Researcher: The target is an HTH cro/C1-type transcriptional regulator, possibly a single domain of it: MNDENTKRIFSKNLNYYLSLNNKQQNEVAKDIGENPSTLNMWCKGNSMPGLGKVQKLADYFKIGKSDLLDEKLDSDATVDASILANVELMDFIKMYNSLPVDDKSAIRQIVISLHEKNKAEPN

The starting nanobody, numbered sequentially along its chain, is: DVQLQESGGGLVQAGGSLRLSCAASGSIFFFNLMGWWRQAPGKEREFVARIINVVRRGLADSVKGRFTISIDSAENTLALQMNRLKPEDTAVYYCFARGSEDYWGQGTQVTVSS

Backbone model:
Amino acid sequence: MNDENTKRIFSKNLNYYLSLNNKQQNEVAKDIGENPSTLNMWCKGNSMPGLGKVQKLADYFKIGKSDLLDEKLDSDATVDASILANVELMDFIKMYNSLPVDDKSAIRQIVISLHEKNKAEPN
Amino acid sequence: DVQLQESGGGLVQAGGSLRLSCAASGSIFFFNLMGWWRQAPGKEREFVARIINVVRRGLADSVKGRFTISIDSAENTLALQMNRLKPEDTAVYYCFARGSEDYWGQGTQVTVSS
Repeated sequence: MNDENTKRIFSKNLNYYLSLNNKQQNEVAKDIGENPSTLNMWCKGNSMPGLGKVQKLADYFKIGKSDLLDEKLDSDATVDASILANVELMDFIKMYNSLPVDDKSAIRQIVISLHEKNKAEPN
Repeated sequence: DVQLQESGGGLVQAGGSLRLSCAASGSIFFFNLMGWWRQAPGKEREFVARIINVVRRGLADSVKGRFTISIDSAENTLALQMNRLKPEDTAVYYCFARGSEDYWGQGTQVTVSS
């Protein structure tokens, strides 16, 4: 087991899911009953949780344990044919995917906020 | 509120295939995650597959190579193609969506006979 590579992969994945869910480290720590400094060490790649804690995080983010433990590959991001036929959506997806993590988080917050505002009136 | 409705469950012989669909009353493009969970009798609900931002697919290790998760944007549905089914896949399958809130479907029964 390569502990440094494992910590690096876990750290990258954990930070990704924090951003995806618009969560700060201290929020997640509180929600899963974990010490904020311990979660910070996981996010910095300085330590790894045990498998029980990995499962708890997976459950929290509604993902599988492999989503936290396995390295993400560019080939894992694939687009269904029905989406590929929508040129404007594909352009948006490409631009969004190229953004840094913090910028992606900001865009998701805007989209979610507007969606909630309009969810009672489908177009 | 968003409502999720599963369909496509049923009885199938081992080695067979089923395709589950999940219709959403709201736009699927604004969920940051959609997916499928399942629950066998006497067991806890477990992760099967998810799709993030309509592009990044992920599957549980136990179903990799057999199941495929997909989006049909024209029908506004999430699908789970299940191939080479095993008796161990017998469960109630639930559709899940996460946006500002979490939404679960009512579930559809999949039974795989040996």

Modeller: Every structure and binding outcome here comes from computation rather than experiment.

Researcher: Is R57I, in CDR2, predicted to strengthen or weaken binding?

Modeller: Predicted to weaken it. Arg57 hydrogen-bonds to target Thr78 and forms a salt bridge with Asp80. Isoleucine can do neither, which may explain why no reliable pose emerges.

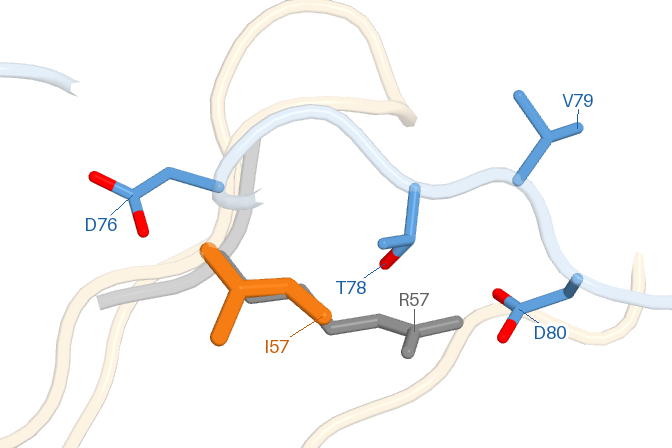
R57I overlaid on the parent's pose near target Thr78 and Asp80, with the old side chain gray, the new orange and target residues blue. Throughout, dashed lines are the polar contacts of just the one model drawn; the discussion ignores those that don't recur across predictions.

Researcher: Would N53L+R56Y+L59F, all in CDR2, bind less well than the parent?

Modeller: No, about as well, by prediction. Leu53 packs against target Leu20 and Arg108, which asparagine only grazed. Tyr56 inherits arginine's contact with target Ala77, and position 59 stays peripheral. The parent is retained.

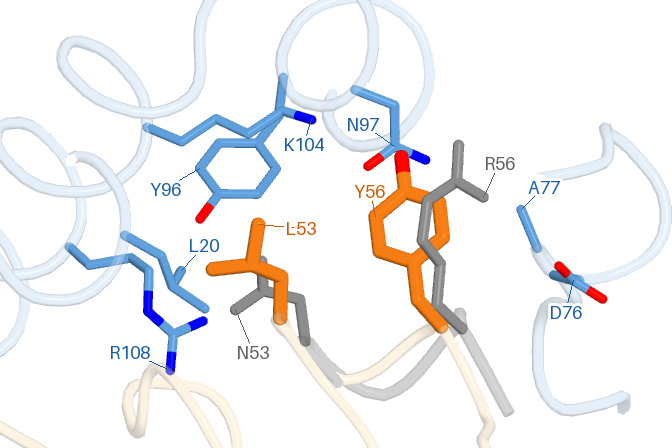
R56Y and N53L with target Leu20, Ala77 and Arg108.

Researcher: How does F30T+R50W+R57K alter the interaction?

Modeller: The predicted interaction is greatly diminished, with no dependable pose. In the parent, CDR1's Phe30 rests on target Val111 and CDR2's Arg50 pairs with target Asp67. Threonine offers less hydrophobic surface, tryptophan has no charge, and Lys57 is shorter than arginine. Any could contribute.

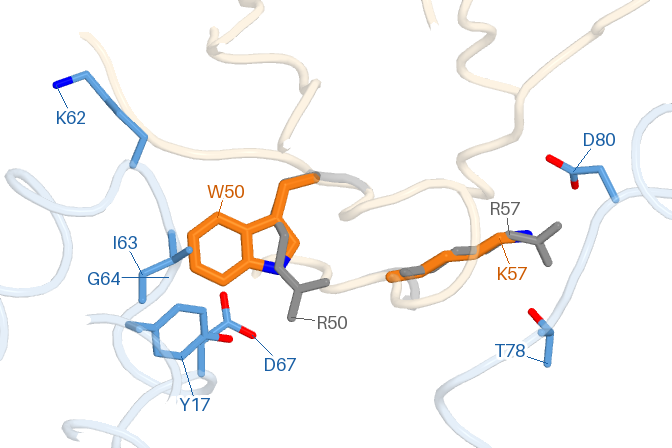
R50W and R57K overlaid on the parent's pose near target Asp67, Thr78 and Asp80.

Researcher: Should R50K+R56F+Y103W strengthen or weaken binding?

Modeller: It is predicted to weaken it sharply, and the placement is uncertain. Lysine keeps the charge but may not reproduce Arg50's pairing with target Asp67. Arg56's contact with target Ala77 is also at stake, while CDR3's Tyr103 had no steady partner.

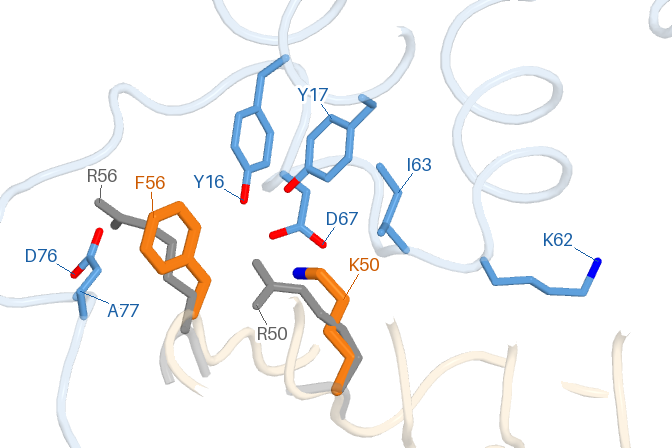
R56F and R50K overlaid on the parent's pose near target Asp67 and Ala77.

Researcher: Would F96G, in CDR3, bind less well?

Modeller: Yes, far less well in the prediction, with no convincing pose. Phe96 packs against target Lys62, as do framework Trp37 and Trp104. Aromatic rings suit lysine's long, charged side chain, and glycine probably leaves a hole in that cradle.

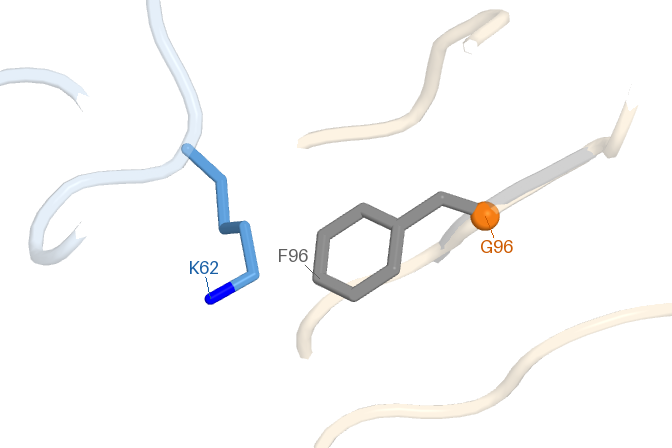
F96G overlaid on the parent's pose beside target Lys62.

Researcher: What does S27Q+F30L+R50E do to the interaction?

Modeller: It is greatly diminished in the model, which cannot settle on a pose. Glu50 would face target Asp67 with a like charge, a plausible cause. But Phe30's ring also goes, and CDR1's Ser27, which brushed target His115, grows larger.

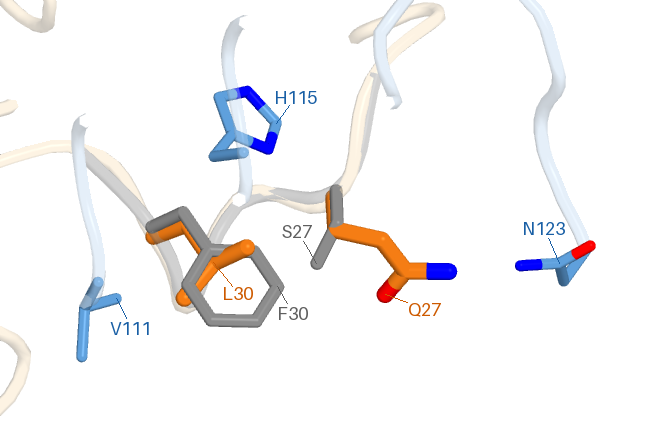
F30L and S27Q overlaid on the parent's pose near target Val111 and His115.

Researcher: Is F30R+I52L+R98K expected to strengthen or weaken binding?

Modeller: Expected to weaken it greatly, leaving no trustworthy pose. Position 30 gains a charge where it met target Val111. CDR2's Ile52, packed against target Tyr17 and Leu20, changes shape. CDR3's Arg98 hydrogen-bonds to target Asn21 and the Tyr60 backbone, which lysine may struggle to bridge.

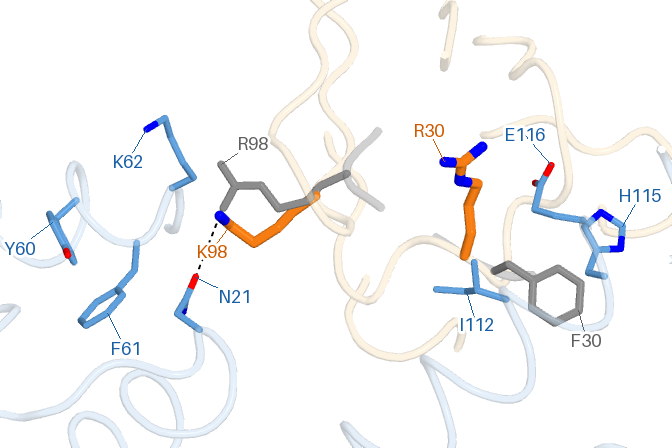
R98K and F30R with target Asn21, Tyr60, Lys62 and His115.

Researcher: Would N53L+V55N+R56Y bind less well than the parent?

Modeller: No, it is predicted to bind better and becomes the parent. The pose shifts. Leu53 packs against target Ile93 and Lys94, and its backbone hydrogen-bonds to Asn97. Position 55 trades a backbone bond with target Thr78 for packing on Asn97, while Tyr56 covers Thr78 and Val79. CDR1's Phe29 gains target Lys94 and Ser98, and Arg57 loses its Thr78 bond.

Researcher: How does that fit with N53L+R56Y+L59F?

Modeller: That variant scored level, so Asn55 may help establish the new pose. The two also differ at position 59, however, so no edit is isolated.

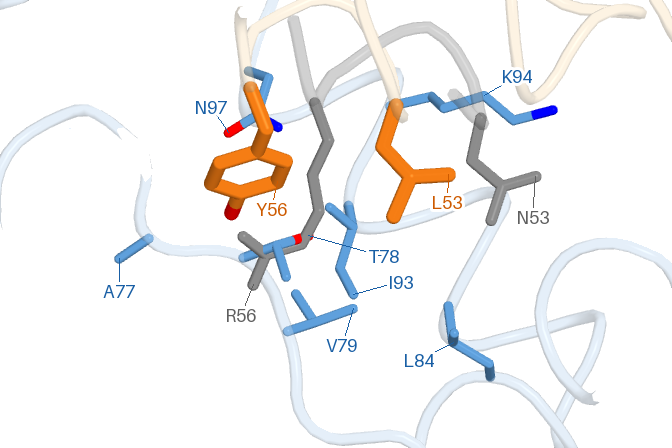
N53L and R56Y with target Thr78, Val79, Ile93, Lys94 and Asn97.

Researcher: How does V54L, in CDR2, alter the interaction?

Modeller: The predicted interaction is enhanced, and the edit is kept. Valine touched target Lys94, Asn97 and Ser98, while leucine packs only against Lys94. Its longer reach may suit lysine's hydrocarbon stretch, though the contacts alone don't explain the gain.

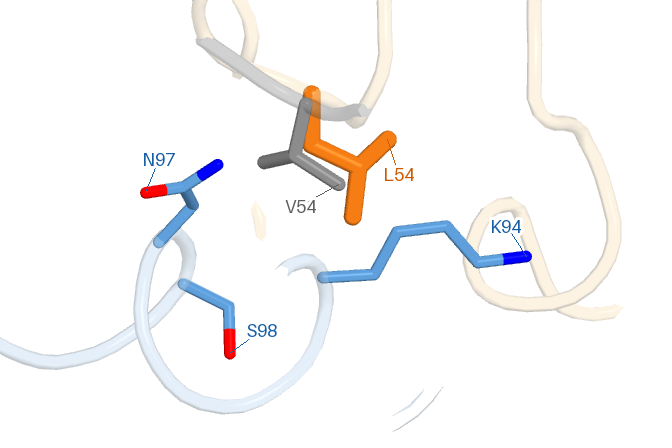
V54L with target Lys94, Asn97 and Ser98.

Researcher: Should F29N+F30Q+R98I strengthen or weaken binding?

Modeller: It is predicted to weaken it severely, with no reliable pose. Asparagine is a poor substitute for Phe29's ring against target Met95, and isoleucine cannot make Arg98's hydrogen bonds. Phe30 now only skims target Lys94, so it seems the least likely cause.

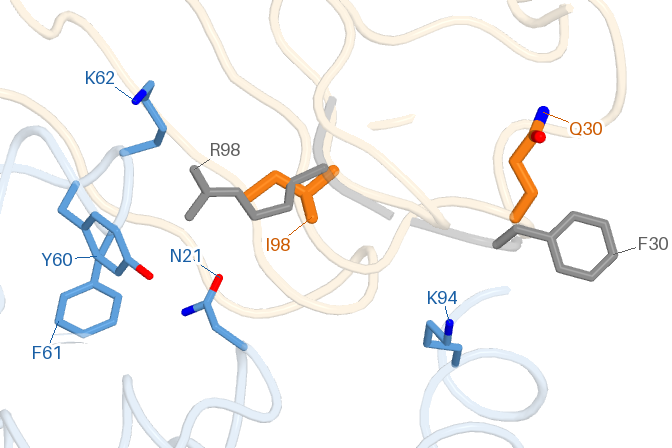
R98I and F30Q overlaid on the parent's pose near target Asn21, Tyr60 and Lys94.

Researcher: Would F30V+L59F+S100R bind less well?

Modeller: No, better by prediction, so all three carry forward. The contacts offer no explanation: positions 30 and 59 still only graze target Lys94 and Ser66 respectively, and CDR3's position 100 has no steady partner before or after.

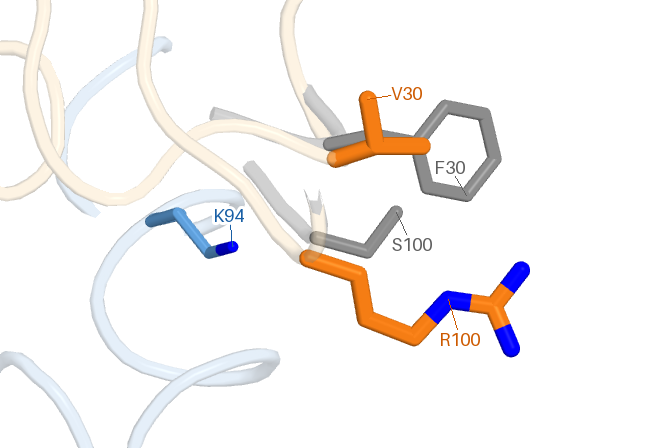
F30V and S100R with target Lys94.

Researcher: What does F29I+N32L+F96Y do to the interaction?

Modeller: It is greatly diminished in the prediction. Ile29 still packs against target Lys94 and Met95, but loses Ser98 and the backbone bond to Lys94. In CDR1, Leu32 forfeits asparagine's hydrogen bond to that same lysine, while Tyr96 keeps target Lys62. The lost bonds may matter most, and new contacts elsewhere don't compensate.

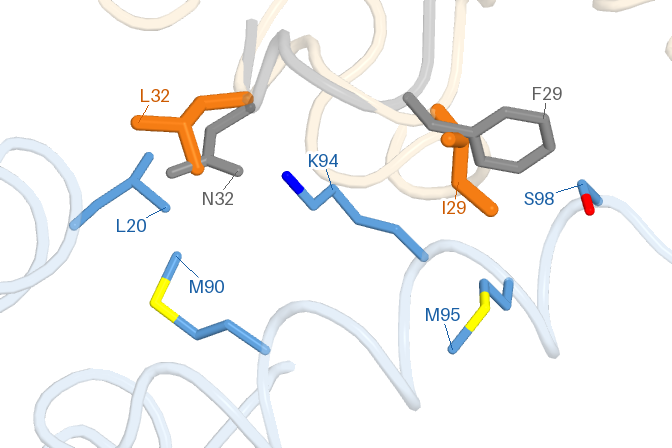
F29I and N32L with target Leu20, Met90, Lys94, Met95 and Ser98.

Researcher: Is R98T predicted to strengthen or weaken binding?

Modeller: Predicted to weaken it. Threonine scarcely reaches target Asn21, and both of arginine's hydrogen bonds vanish. Binder Asn32 gains contacts, but Leu33 loses target Lys62. Arginine's bonds apparently outweigh the cost of its positive charge sitting near Lys62.

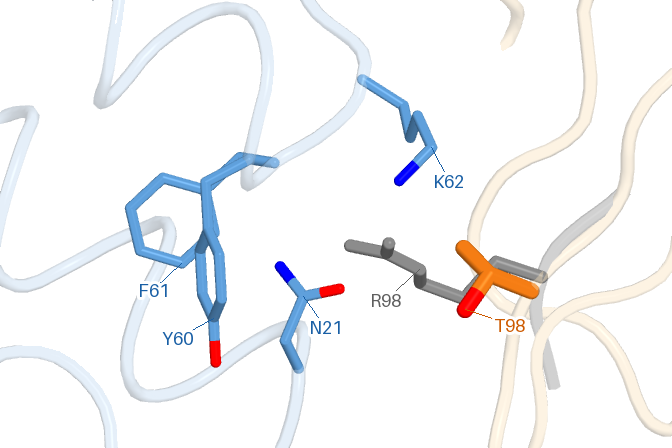
R98T with target Asn21, Tyr60 and Lys62.

Researcher: Would F29Q+I52Y+F96A bind less well?

Modeller: Yes, far less well as modelled, and without a credible pose. Two packing rings disappear, and tyrosine may crowd the space Ile52 fills against target Tyr16, Tyr17 and Leu20. Ala96 echoes the F96G result, but cannot be singled out.

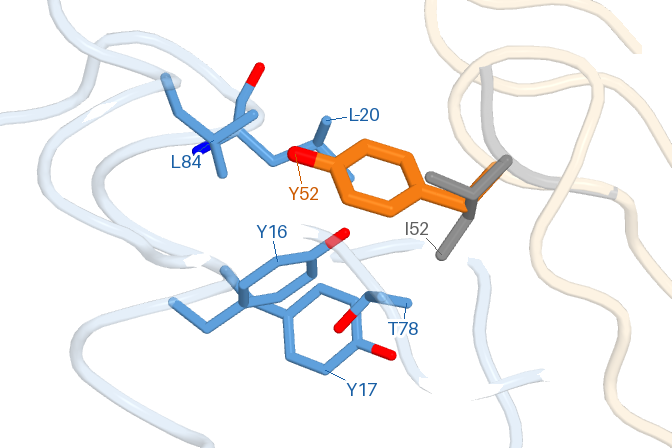
I52Y overlaid on the parent's pose near target Tyr16, Tyr17 and Leu20.

Researcher: How does L33V, in CDR1, alter the interaction?

Modeller: The predicted interaction is diminished. Leucine packs against target Lys62, whereas valine only brushes it and Leu20. One carbon shorter, it probably cannot complete the cradle.

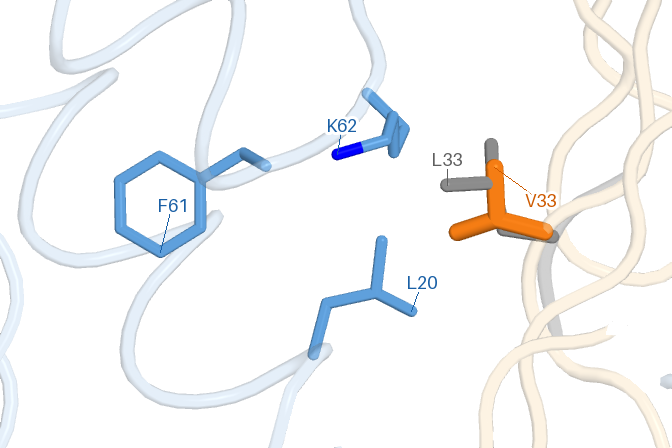
L33V with target Leu20, Phe61 and Lys62.

Researcher: Should L53V strengthen or weaken binding?

Modeller: It is predicted to weaken it greatly. Leucine spans target Leu20, Ile93 and Lys94, with a backbone bond to Asn97. Valine holds no steady contact, the pose shifts, and binder Phe29 loses target Lys94 and Met95. Leucine's reach seems to anchor the arrangement.

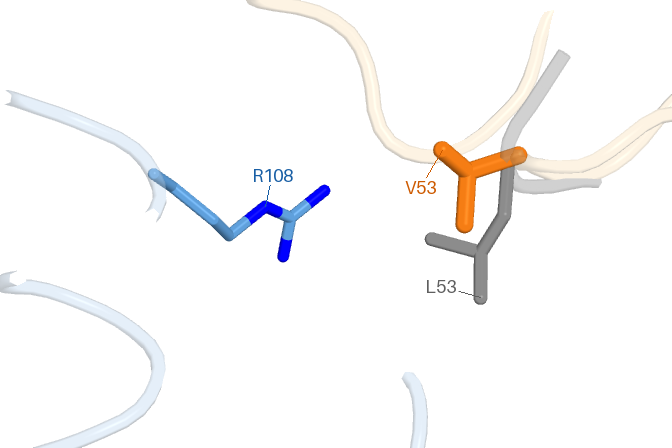
L53V near target Arg108, with the parent overlaid on the new pose.

Researcher: Would I52L+L53P+Y56L bind less well?

Modeller: Yes, far less well by prediction. Leu52 loses target Leu20, Pro53 retains only that residue, and Leu56 keeps only target Val79. Proline also lacks a backbone NH to donate. The pose moves, and binder Phe29 leaves target Lys94 and Met95 for His115.

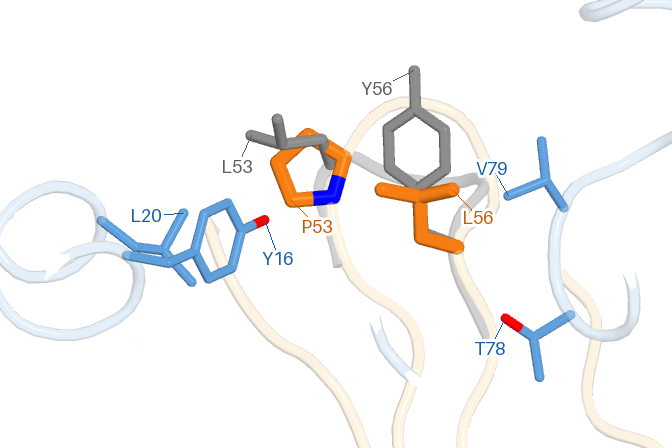
Y56L and L53P near target Leu20, Thr78 and Val79, with the parent overlaid on the new pose.

Researcher: Which design is best overall?

Modeller: The one carrying F30V+N53L+V54L+V55N+R56Y+L59F+S100R. It is predicted to bind far better than the start, with moderate confidence in its interface: DVQLQESGGGLVQAGGSLRLSCAASGSIFVFNLMGWWRQAPGKEREFVARIILLNYRGFADSVKGRFTISIDSAENTLALQMNRLKPEDTAVYYCFARGREDYWGQGTQVTVSS

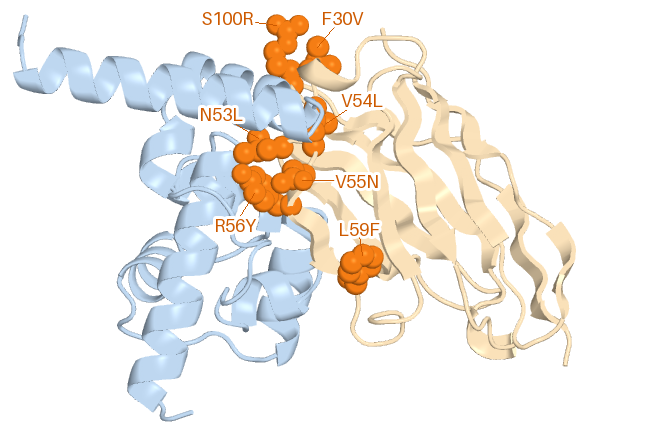
The final complex, target pale blue and binder pale orange, with changed side chains as orange spheres.

Researcher: What does this target want from a binder?

Modeller: The predictions favor a hydrophobic CDR2 edge: Leu53 reaching target Leu20, Ile93 and Lys94, with Leu54 also on Lys94. They favor enclosing target Lys62 with Leu33, Phe96 and the framework tryptophans, and keeping Arg98 to bond with target Asn21 and Tyr60. Single edits support positions 33, 53, 54, 96 and 98.

Combined edits suggest keeping Phe29 and a hydrogen-bonding Asn32 at target Lys94, Arg50 opposite Asp67, Ile52 against Tyr16, Tyr17 and Leu20, Asn55 at Asn97, and aromatic Tyr56 over the Ala77–Val79 loop. Arg57's contacts appear to matter mainly in the starting pose. The predictions disfavor shortening the packing side chains or replacing the polar anchors with hydrophobic ones.